Researcher: The binder covers a surface of a bacterial ferredoxin made mostly of loops, with helices and strands alongside.

The target sequence is MTTLTIQPSGTVFEAEAGSSLLAAIIAAGEKLVSKCGGEASCGACHVFVTEGRKGISRMTPAENAKLDTIIGVSSKSRLACQVKLGTEPVTVELLGALSGF

The starting binder is SNYMKRMRKKRVVRKLLALSREIINELDPNSKKAQILFIQRERLKRDLEEVESDEELAETLRFVRNFAVLVSKKFGLYRFLDRIEEIAAQQ

Modelled complex:
């Protein structure tokens, strides 16, 4: 189990290690969608991981390629559908209007 | 030296951040889209200020270059693309 903190709402959710970050965000009651496999549609699950980046699964070349097509990408960017939680606490920030690009 | 190479790369990133501001300034400055893009540019500027490793610097360069390219393409500002690549090649 690990603690997932979701900003800006402040929601704290207990998630299973090895589970998908996207699934955990949805289970916590937040609105986040993904059309995995599509180009621009995968940008909908784009989040910033602000704490606990070392404890989550590493970025794959496929995720990197998808991120290269998204305007809002920064050093903390992940596609939530591509992230598996570990045992360490994680904080994510949902991007709001930036995710519409 | 490695210090000199790092400083050249940081200068390239700063030039790309400056060009990104020029690109966004081509949009209506009061538009919500321009305001959102300025905020993202400031986020990328902070990323550069917080760089601690050569890997982080290389990632920041890639993100800033991609930001400039993708904004230019999305808003049809194709005249900036050659300038972006010319600056990116100066590292």
């Amino acid at each position: 189990m690990t603690t997932l903190t979701i900003q800006p709402s402040g929601t704290v959710f207990e998630a299973e290690a090895g589970s998908s970050l996207l699934a955990a965000i949805i289970a916590a009651g937040e609105k986040l969608v993904s059309k995995c496999g599509g180009e621009a549609s995968c940008g909908a699950c784009h989040v910033f991981v602000t704490e606990g980046r070392k404890g989550i699964s590493r970025m794959t070349p496929a995720e990197n390629a998808k991120l290269d097509t998204i305007i809002g990408v920064s050093s903390k960017s992940r596609l939530a559908c591509q992230v598996k939680l570990g045992t360490e606490p994680v904080t994510v920030e949902l991007l709001g209007a930036l995710s519409g690009f | 030296s490695n210090y000199m190479k790092r400083m050249r790369k940081k200068r390239v990133v700063r030039k790309l951040l400056a060009l990104s501001r020029e690109i966004i300034n081509e949009l209506d400055p009061n538009s919500k889209k321009a305001q959102i893009l300025f905020i993202q540019r400031e986020r990328l500027k902070r990323d550069l200020e917080e760089v601690e490793s050569d890997e982080e610097l290389a990632e920041t360069l890639r993100f800033v270059r991609n930001f400039a390219v993708l904004v230019s393409k999305k808003f049809g500002l194709y005249r900036f693309l050659d300038r972006i690549e010319e600056i990116a090649a100066q590292q």

What holds them together?

Modeller: All structures and binding effects here are computed predictions, not laboratory measurements. The binder's second and third helices lie against the target's stretch from Asp68 to Ser75 and its terminal Ala97, Leu98 and Phe101. Each design is compared with the parent sequence, meaning the best so far.

Researcher: The binder's Leu70, in the third helix, packs against the target's Thr69, Ile70 and Ile71. What does Leu70 to Met do?

Modeller: It scores far below the parent sequence, with no reliable binding pose. Flexible methionine may fit this patch less snugly than branched leucine.

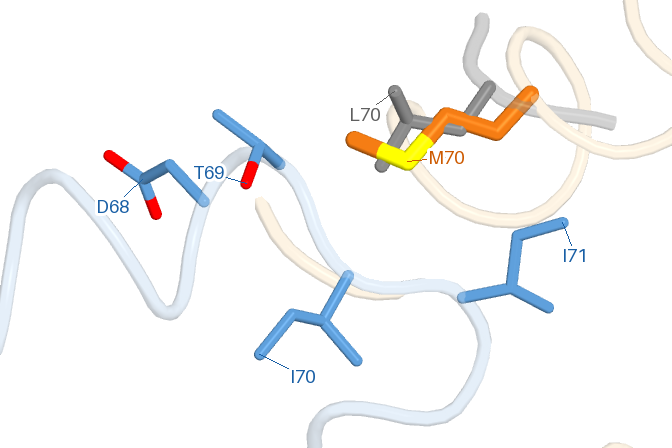
Leu70 to Met near target Asp68 to Ile71, with the old side chain gray, the new one orange and target residues blue. The close-ups each come from a single predicted structure, whose polar contacts are dashed; a bond that most other predictions lack is treated as absent in the text.

Researcher: Arg62, in the same binder helix, forms a salt bridge with the target's Asp68. What about Arg62 to Ile?

Modeller: That is predicted to weaken binding greatly, and the pose becomes uncertain. Isoleucine cannot pair with a carboxylate, which probably costs an anchor.

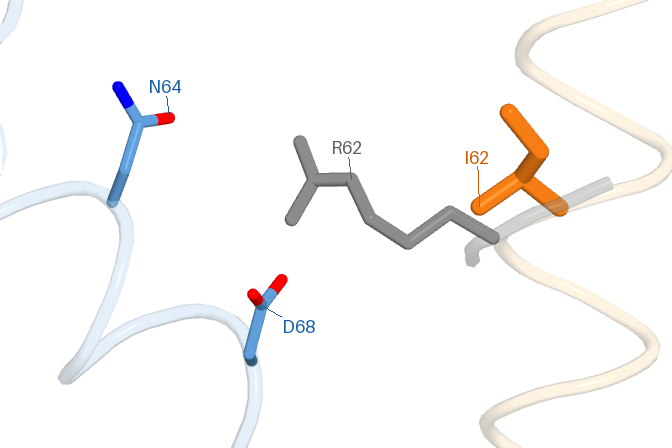
Arg62 to Ile beside target Asn64 and Asp68.

Researcher: Next door, the binder's Phe63 rests on target Val73, Ser74 and Ser75. And Phe63 to Asn?

Modeller: This design scores far above the parent sequence and takes its place. Asparagine only grazes those residues, while binder Asp47 gains packing against target Ser75. A small polar group may suit this serine-rich loop better than a bulky ring.

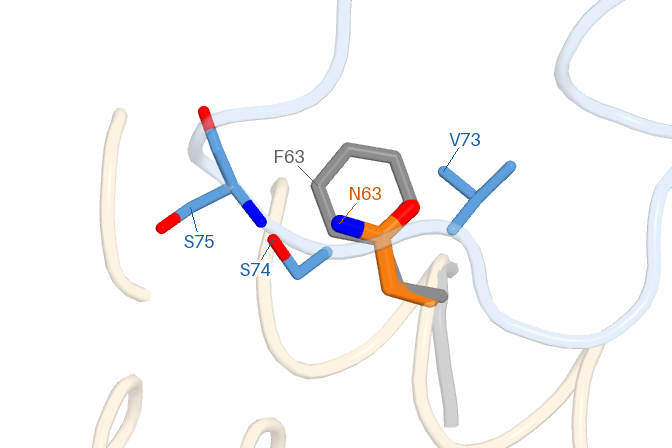
Phe63 to Asn beside target Val73, Ser74 and Ser75.

Researcher: Asp82, in the binder's fourth helix, has no lasting contact with the target. How does Asp82 to Glu fare?

Modeller: It is predicted to destabilize the complex severely, leaving no dependable pose. The contacts do not explain why.

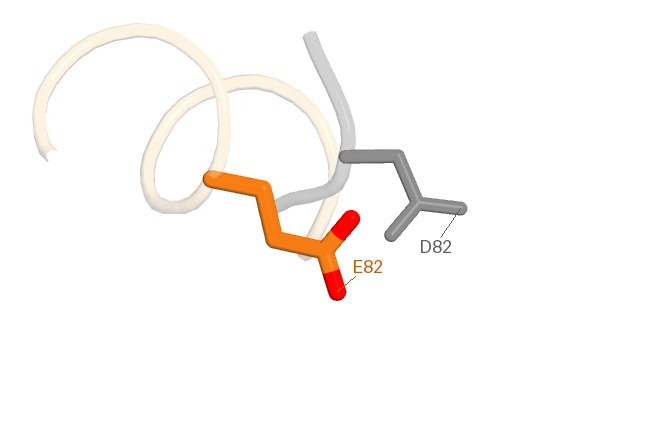
Asp82 to Glu laid onto the parent's pose, with no target residue close enough to draw.

Researcher: Glu59, in the binder's third helix, lies against target Ser75. What follows from Glu59 to Arg?

Modeller: The design is predicted to bind more tightly and becomes the parent sequence. Arginine packs on the target's Met59 and hydrogen-bonds to its Asn64, although binder Val71 loses contact with target Ile71. Its long chain and hydrogen-donating tip probably reach partners that glutamate misses.

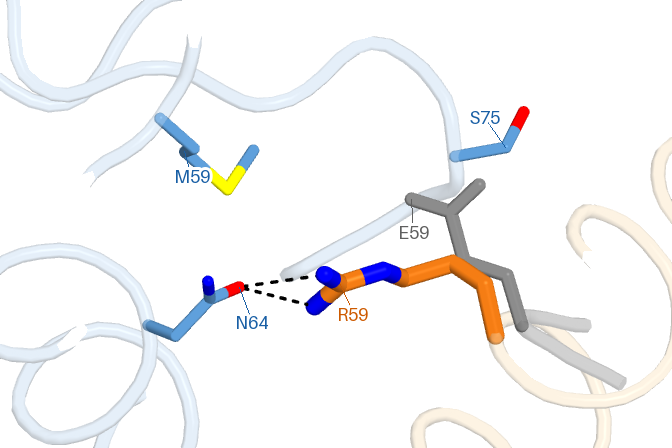
Glu59 to Arg among target Met59, Asn64 and Ser75.

Researcher: The binder's Asn63 only brushes target Val73 to Ser75. Suppose we take Asn63 to Val.

Modeller: That scores below the parent sequence. Valine packs on target Val73 and Ser74, and binder Arg43 and Glu50 gain salt bridges to target Glu93 and Lys76. However, binder Arg59 loses its hydrogen bond to target Asn64, so the added contacts may come with a less favorable seating.

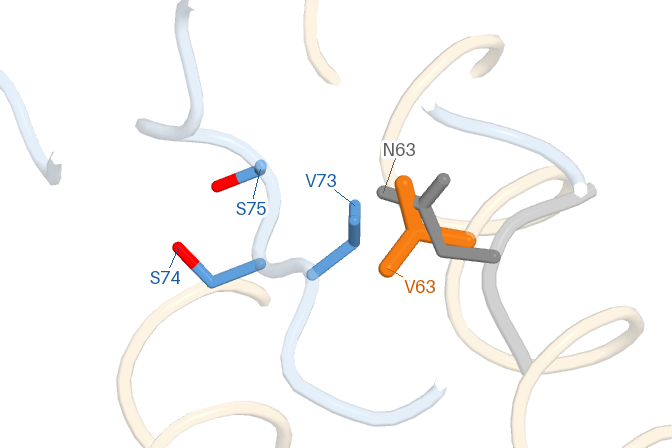
Asn63 to Val beside target Val73, Ser74 and Ser75.

Researcher: Binder Leu70 still covers target Thr69, Ile70 and Ile71. What happens with Leu70 to Thr?

Modeller: The replacement is predicted to weaken binding sharply. Of those partners, threonine keeps only Ile71. It is probably too short and polar for the patch.

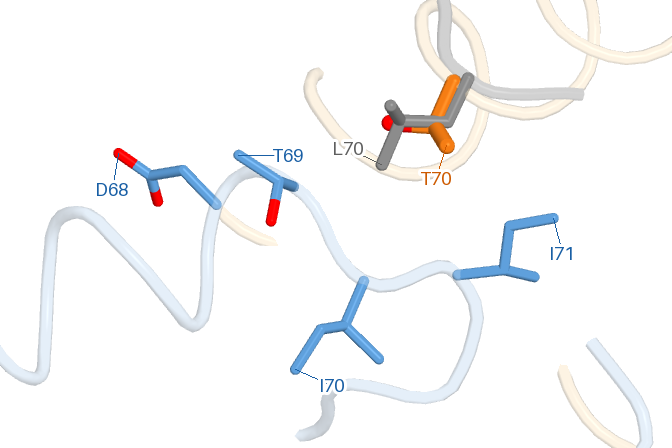
Leu70 to Thr near target Asp68 to Ile71.

Researcher: And Leu70 to Ala, against the same target residues?

Modeller: It falls far below the parent sequence in score. Alanine reaches only target Ile71, which binder Lys74 no longer touches. The salt bridge from binder Glu50 to target Lys76 appears, but apparently cannot offset the missing hydrophobic bulk.

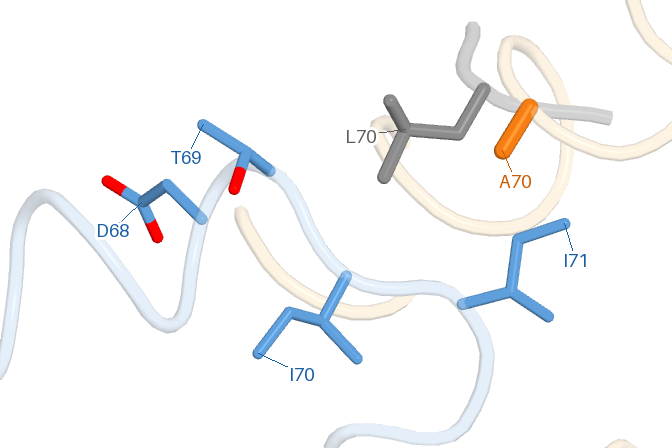
Leu70 to Ala near target Asp68 to Ile71.

Researcher: Binder Arg59 contacts the target's Met59 and Asn64. What about Arg59 to Ile?

Modeller: The design is predicted to bind much more weakly and has no trustworthy pose. Isoleucine lacks both the reach and the hydrogen-bonding tip, which likely matters here.

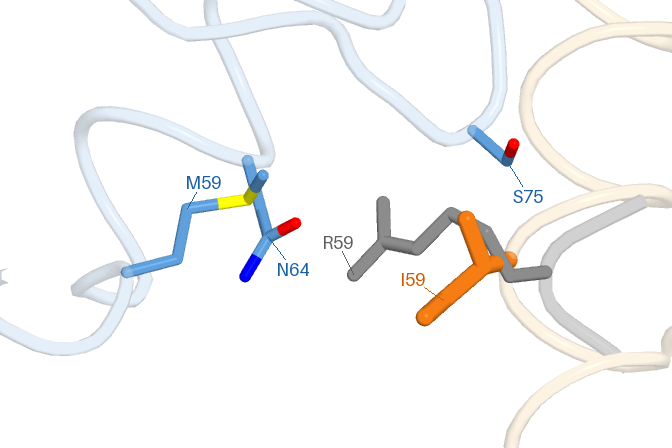
Arg59 to Ile laid onto the parent's pose, near target Met59, Asn64 and Ser75.

Researcher: With Asn63 and Arg59 in the binder, how does Leu70 to Met fare on the target's Thr69 to Ile71 patch?

Modeller: It scores far below the parent sequence here too. Methionine keeps all of leucine's partners, though binder Lys74 loses target Ile71. Touching the same residues seems insufficient, so leucine's shape probably counts.

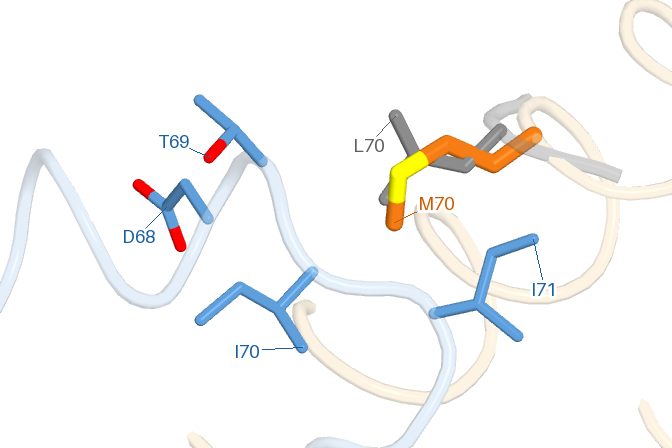
Leu70 to Met near target Asp68 to Ile71.

Researcher: Now combine Arg62 to Leu, Asn63 to Tyr and Lys74 to Leu. In order, the old binder residues pair with target Asp68, graze Val73 to Ser75, and pack on Ile71 and Phe101.

Modeller: Together they are predicted to destabilize the complex greatly, and no clear pose emerges. Losing the salt bridge and restoring a ring at binder position 63 are both plausible causes, but the effects cannot be separated.

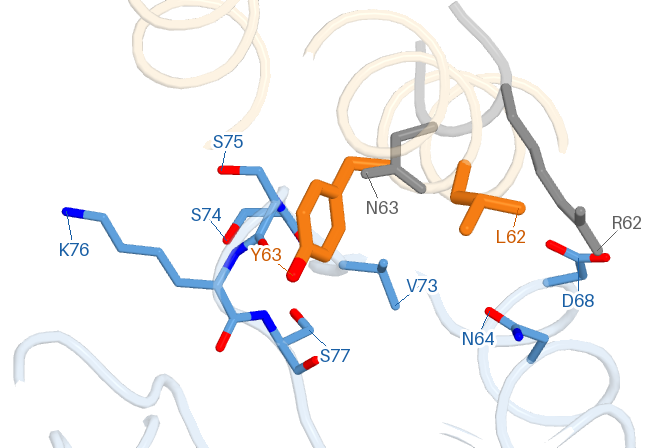
Arg62 to Leu and Asn63 to Tyr laid onto the parent's pose, near target Asn64, Asp68 and Val73 to Ser77.

Researcher: What does Leu70 to Gly do where the binder meets target Thr69, Ile70 and Ile71?

Modeller: A large weakening of binding is predicted. Glycine scarcely reaches target Ile71. Binder Arg43 gains a salt bridge to target Glu93, but binder Ile36 loses target Ala97, and binder Gln40 loses its hydrogen bond to the target's Val73 backbone. Glycine probably leaves the patch uncovered and may loosen the helix.

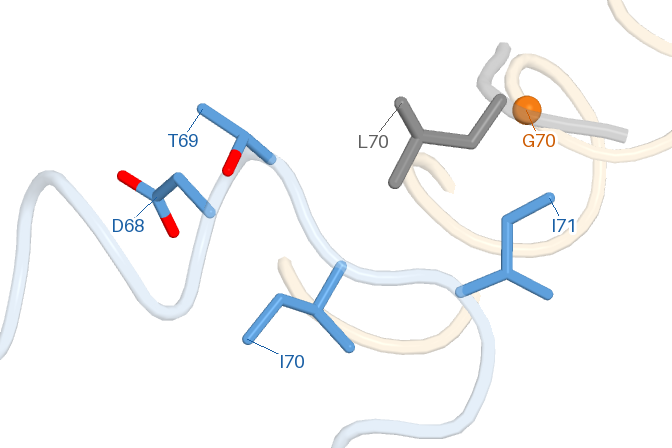
Leu70 to Gly near target Asp68 to Ile71.

Researcher: Phe75, late in the binder's third helix, packs on target Phe101. And Phe75 to Met?

Modeller: This design scores below the parent sequence. Methionine makes no persistent target contact. Target Ile71 gains binder Gln40 and Val71 as partners but loses Lys74, and binder Ile36 leaves target Ala97. Ring-to-ring packing probably holds Phe101 better.

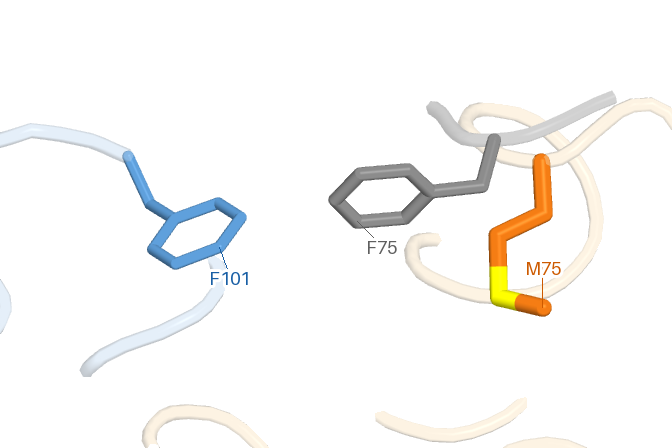
Phe75 to Met beside target Phe101.

Researcher: Consider Leu44 to Val, Leu70 to Tyr and Phe75 to Met together. Leu44, in the binder's second helix, skims target Val73 and Ser74, while the others cover Thr69 to Ile71 and Phe101.

Modeller: The combination is predicted to bind far more weakly, with no settled pose. Met75 is already unfavorable alone, and tyrosine may crowd leucine's site, but their shares are unknown.

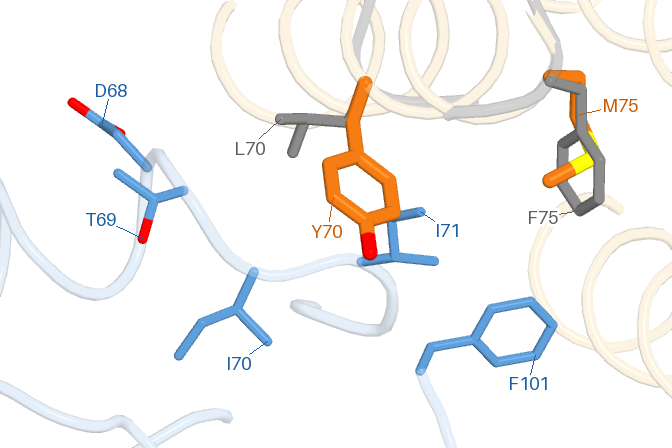
Leu70 to Tyr and Phe75 to Met laid onto the parent's pose, near target Asp68 to Ile71 and Phe101.

Researcher: Next come Lys33 to Pro, Gln40 to Lys and Leu70 to Ile. In the binder's second helix, Lys33 touches target Phe101, while Gln40 packs on Gly72 and Leu98 and hydrogen-bonds to the Val73 backbone. Leu70 has its usual partners.

Modeller: The set scores below the parent sequence. Pro33 keeps target Phe101, and Lys40 hydrogen-bonds to the target's backbone at Ile71 and Leu98. The new isoleucine misses the target's Ile70, which may contribute, though no replacement is isolated.

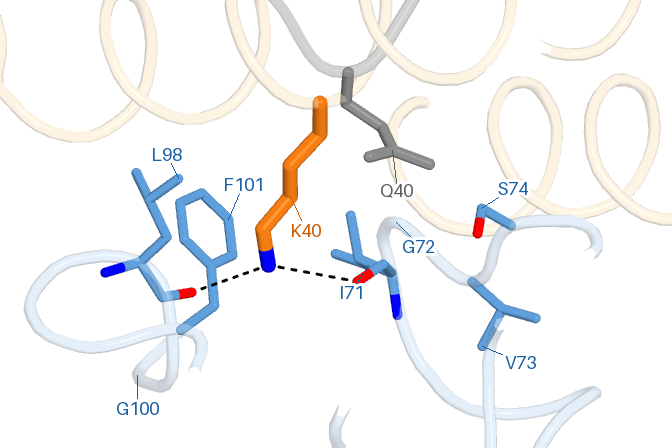
Gln40 to Lys among target Ile71 to Ser74, Leu98, Gly100 and Phe101.

Researcher: Binder Arg62 still pairs with target Asp68. How about Arg62 to His?

Modeller: It is predicted to weaken binding. Histidine packs on and hydrogen-bonds to Asp68, and binder Asn66 shifts its hydrogen bond to that residue's backbone. A mostly neutral ring probably replaces the charge pair only in part.

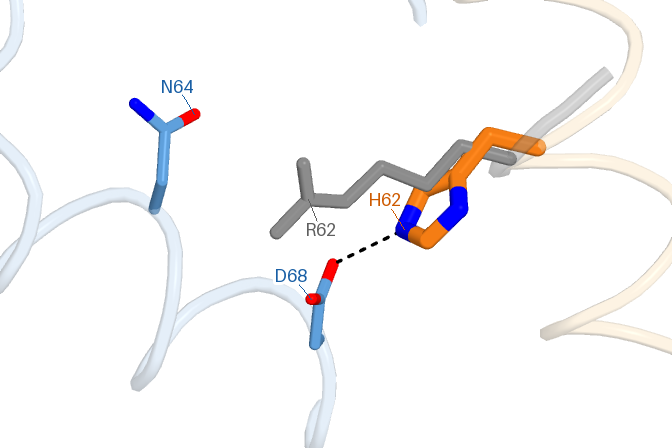
Arg62 to His beside target Asn64 and Asp68.

Researcher: What about Lys33 to Asp, Gln40 to Ser and Leu44 to Ile? The old binder residues respectively touch target Phe101, contact Gly72, Val73 and Leu98, and skim Val73 and Ser74.

Modeller: These are predicted to stabilize the complex, and all carry forward into the parent sequence. Asp33 keeps target Phe101, while Ser40 and Ile44 make only faint contact. Binder Arg43 leaves target Ser74 and pairs with Glu93, binder Glu50 pairs with target Lys76, and binder Thr60 hydrogen-bonds to target Ser75. The helices may settle better, but no single replacement can take the credit.

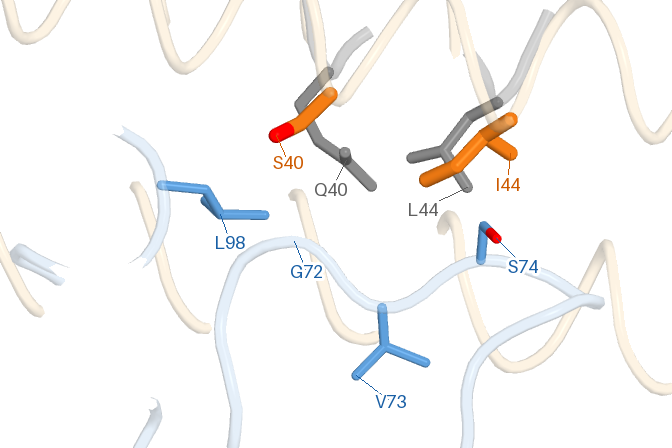
Gln40 to Ser and Leu44 to Ile near target Gly72, Val73, Ser74 and Leu98.

Researcher: Then take Asp33 to Met, Arg43 to Phe and Arg59 to Leu. Binder Asp33 touches target Phe101, Arg43 contacts Phe48 and Glu93, and Arg59 contacts Met59, Asn64 and Ser75.

Modeller: That design scores far below the parent sequence. Met33 keeps target Phe101, but binder Ile36 and Leu37 lose it. Phe43 packs on target Phe48, Thr50, Lys76 and Glu93 without a salt bridge, and Leu59 retains only Ser75. Taken together, the nonpolar replacements probably sacrifice too many polar links.

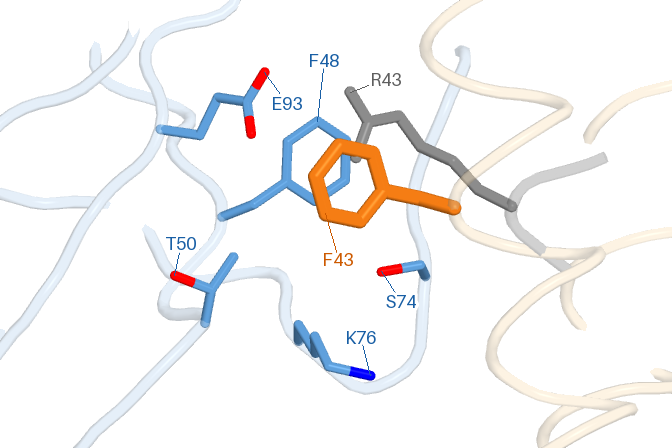
Arg43 to Phe among target Phe48, Thr50, Ser74, Lys76 and Glu93.

Researcher: Binder Asn63 now packs on target Ser74 and hydrogen-bonds to its backbone. What does Asn63 to Gln give?

Modeller: It is predicted to bind more weakly. Glutamine hydrogen-bonds to the target backbone at Ser74 and Ser75, but binder Arg59 and Thr60 lose Ser75, and binder Glu50 loses target Lys76. The extra length may displace those neighbors.

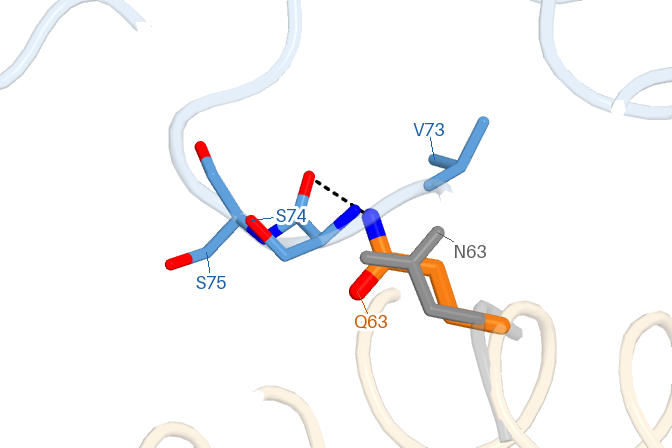
Asn63 to Gln beside target Val73, Ser74 and Ser75.

Researcher: Which design is best overall?

Modeller: The one carrying Lys33 to Asp, Gln40 to Ser, Leu44 to Ile, Glu59 to Arg and Phe63 to Asn. It scores far above the start, with a confidently predicted interface.

Its sequence is SNYMKRMRKKRVVRKLLALSREIINELDPNSKDAQILFISRERIKRDLEEVESDEELARTLRNVRNFAVLVSKKFGLYRFLDRIEEIAAQQ

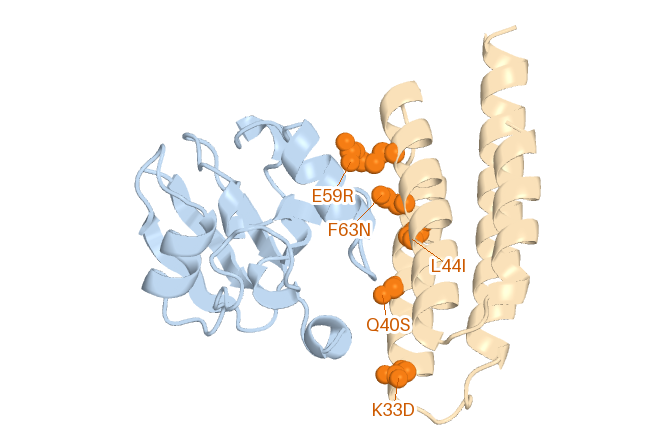
The final complex, with the target pale blue, the binder pale orange and side chains that differ from the start as orange spheres.

Researcher: What does this target want from a binder?

Modeller: The predictions favor leucine at binder position 70, covering target Thr69 to Ile71, and phenylalanine at 75, against target Phe101. They favor arginine at 62 for target Asp68, arginine at 59 for target Met59 and Asn64, and a compact, polar asparagine at 63 beside target Ser74.

Binder Ile36, Leu37, Phe67, Val71 and Lys74 add packing around target Phe101 and Ile71, while binder Arg43, Asp47, Glu50, Glu55, Thr60 and Asn66 supply polar links, though none of these is tested alone. Asp33, Ser40 and Ile44 are favored only as a set.

The predictions argue against shrinking or reshaping binder Leu70, making position 59 or 62 hydrophobic, putting a longer or nonpolar side chain at 63, and assuming that a position away from the interface, such as 82, is free to change.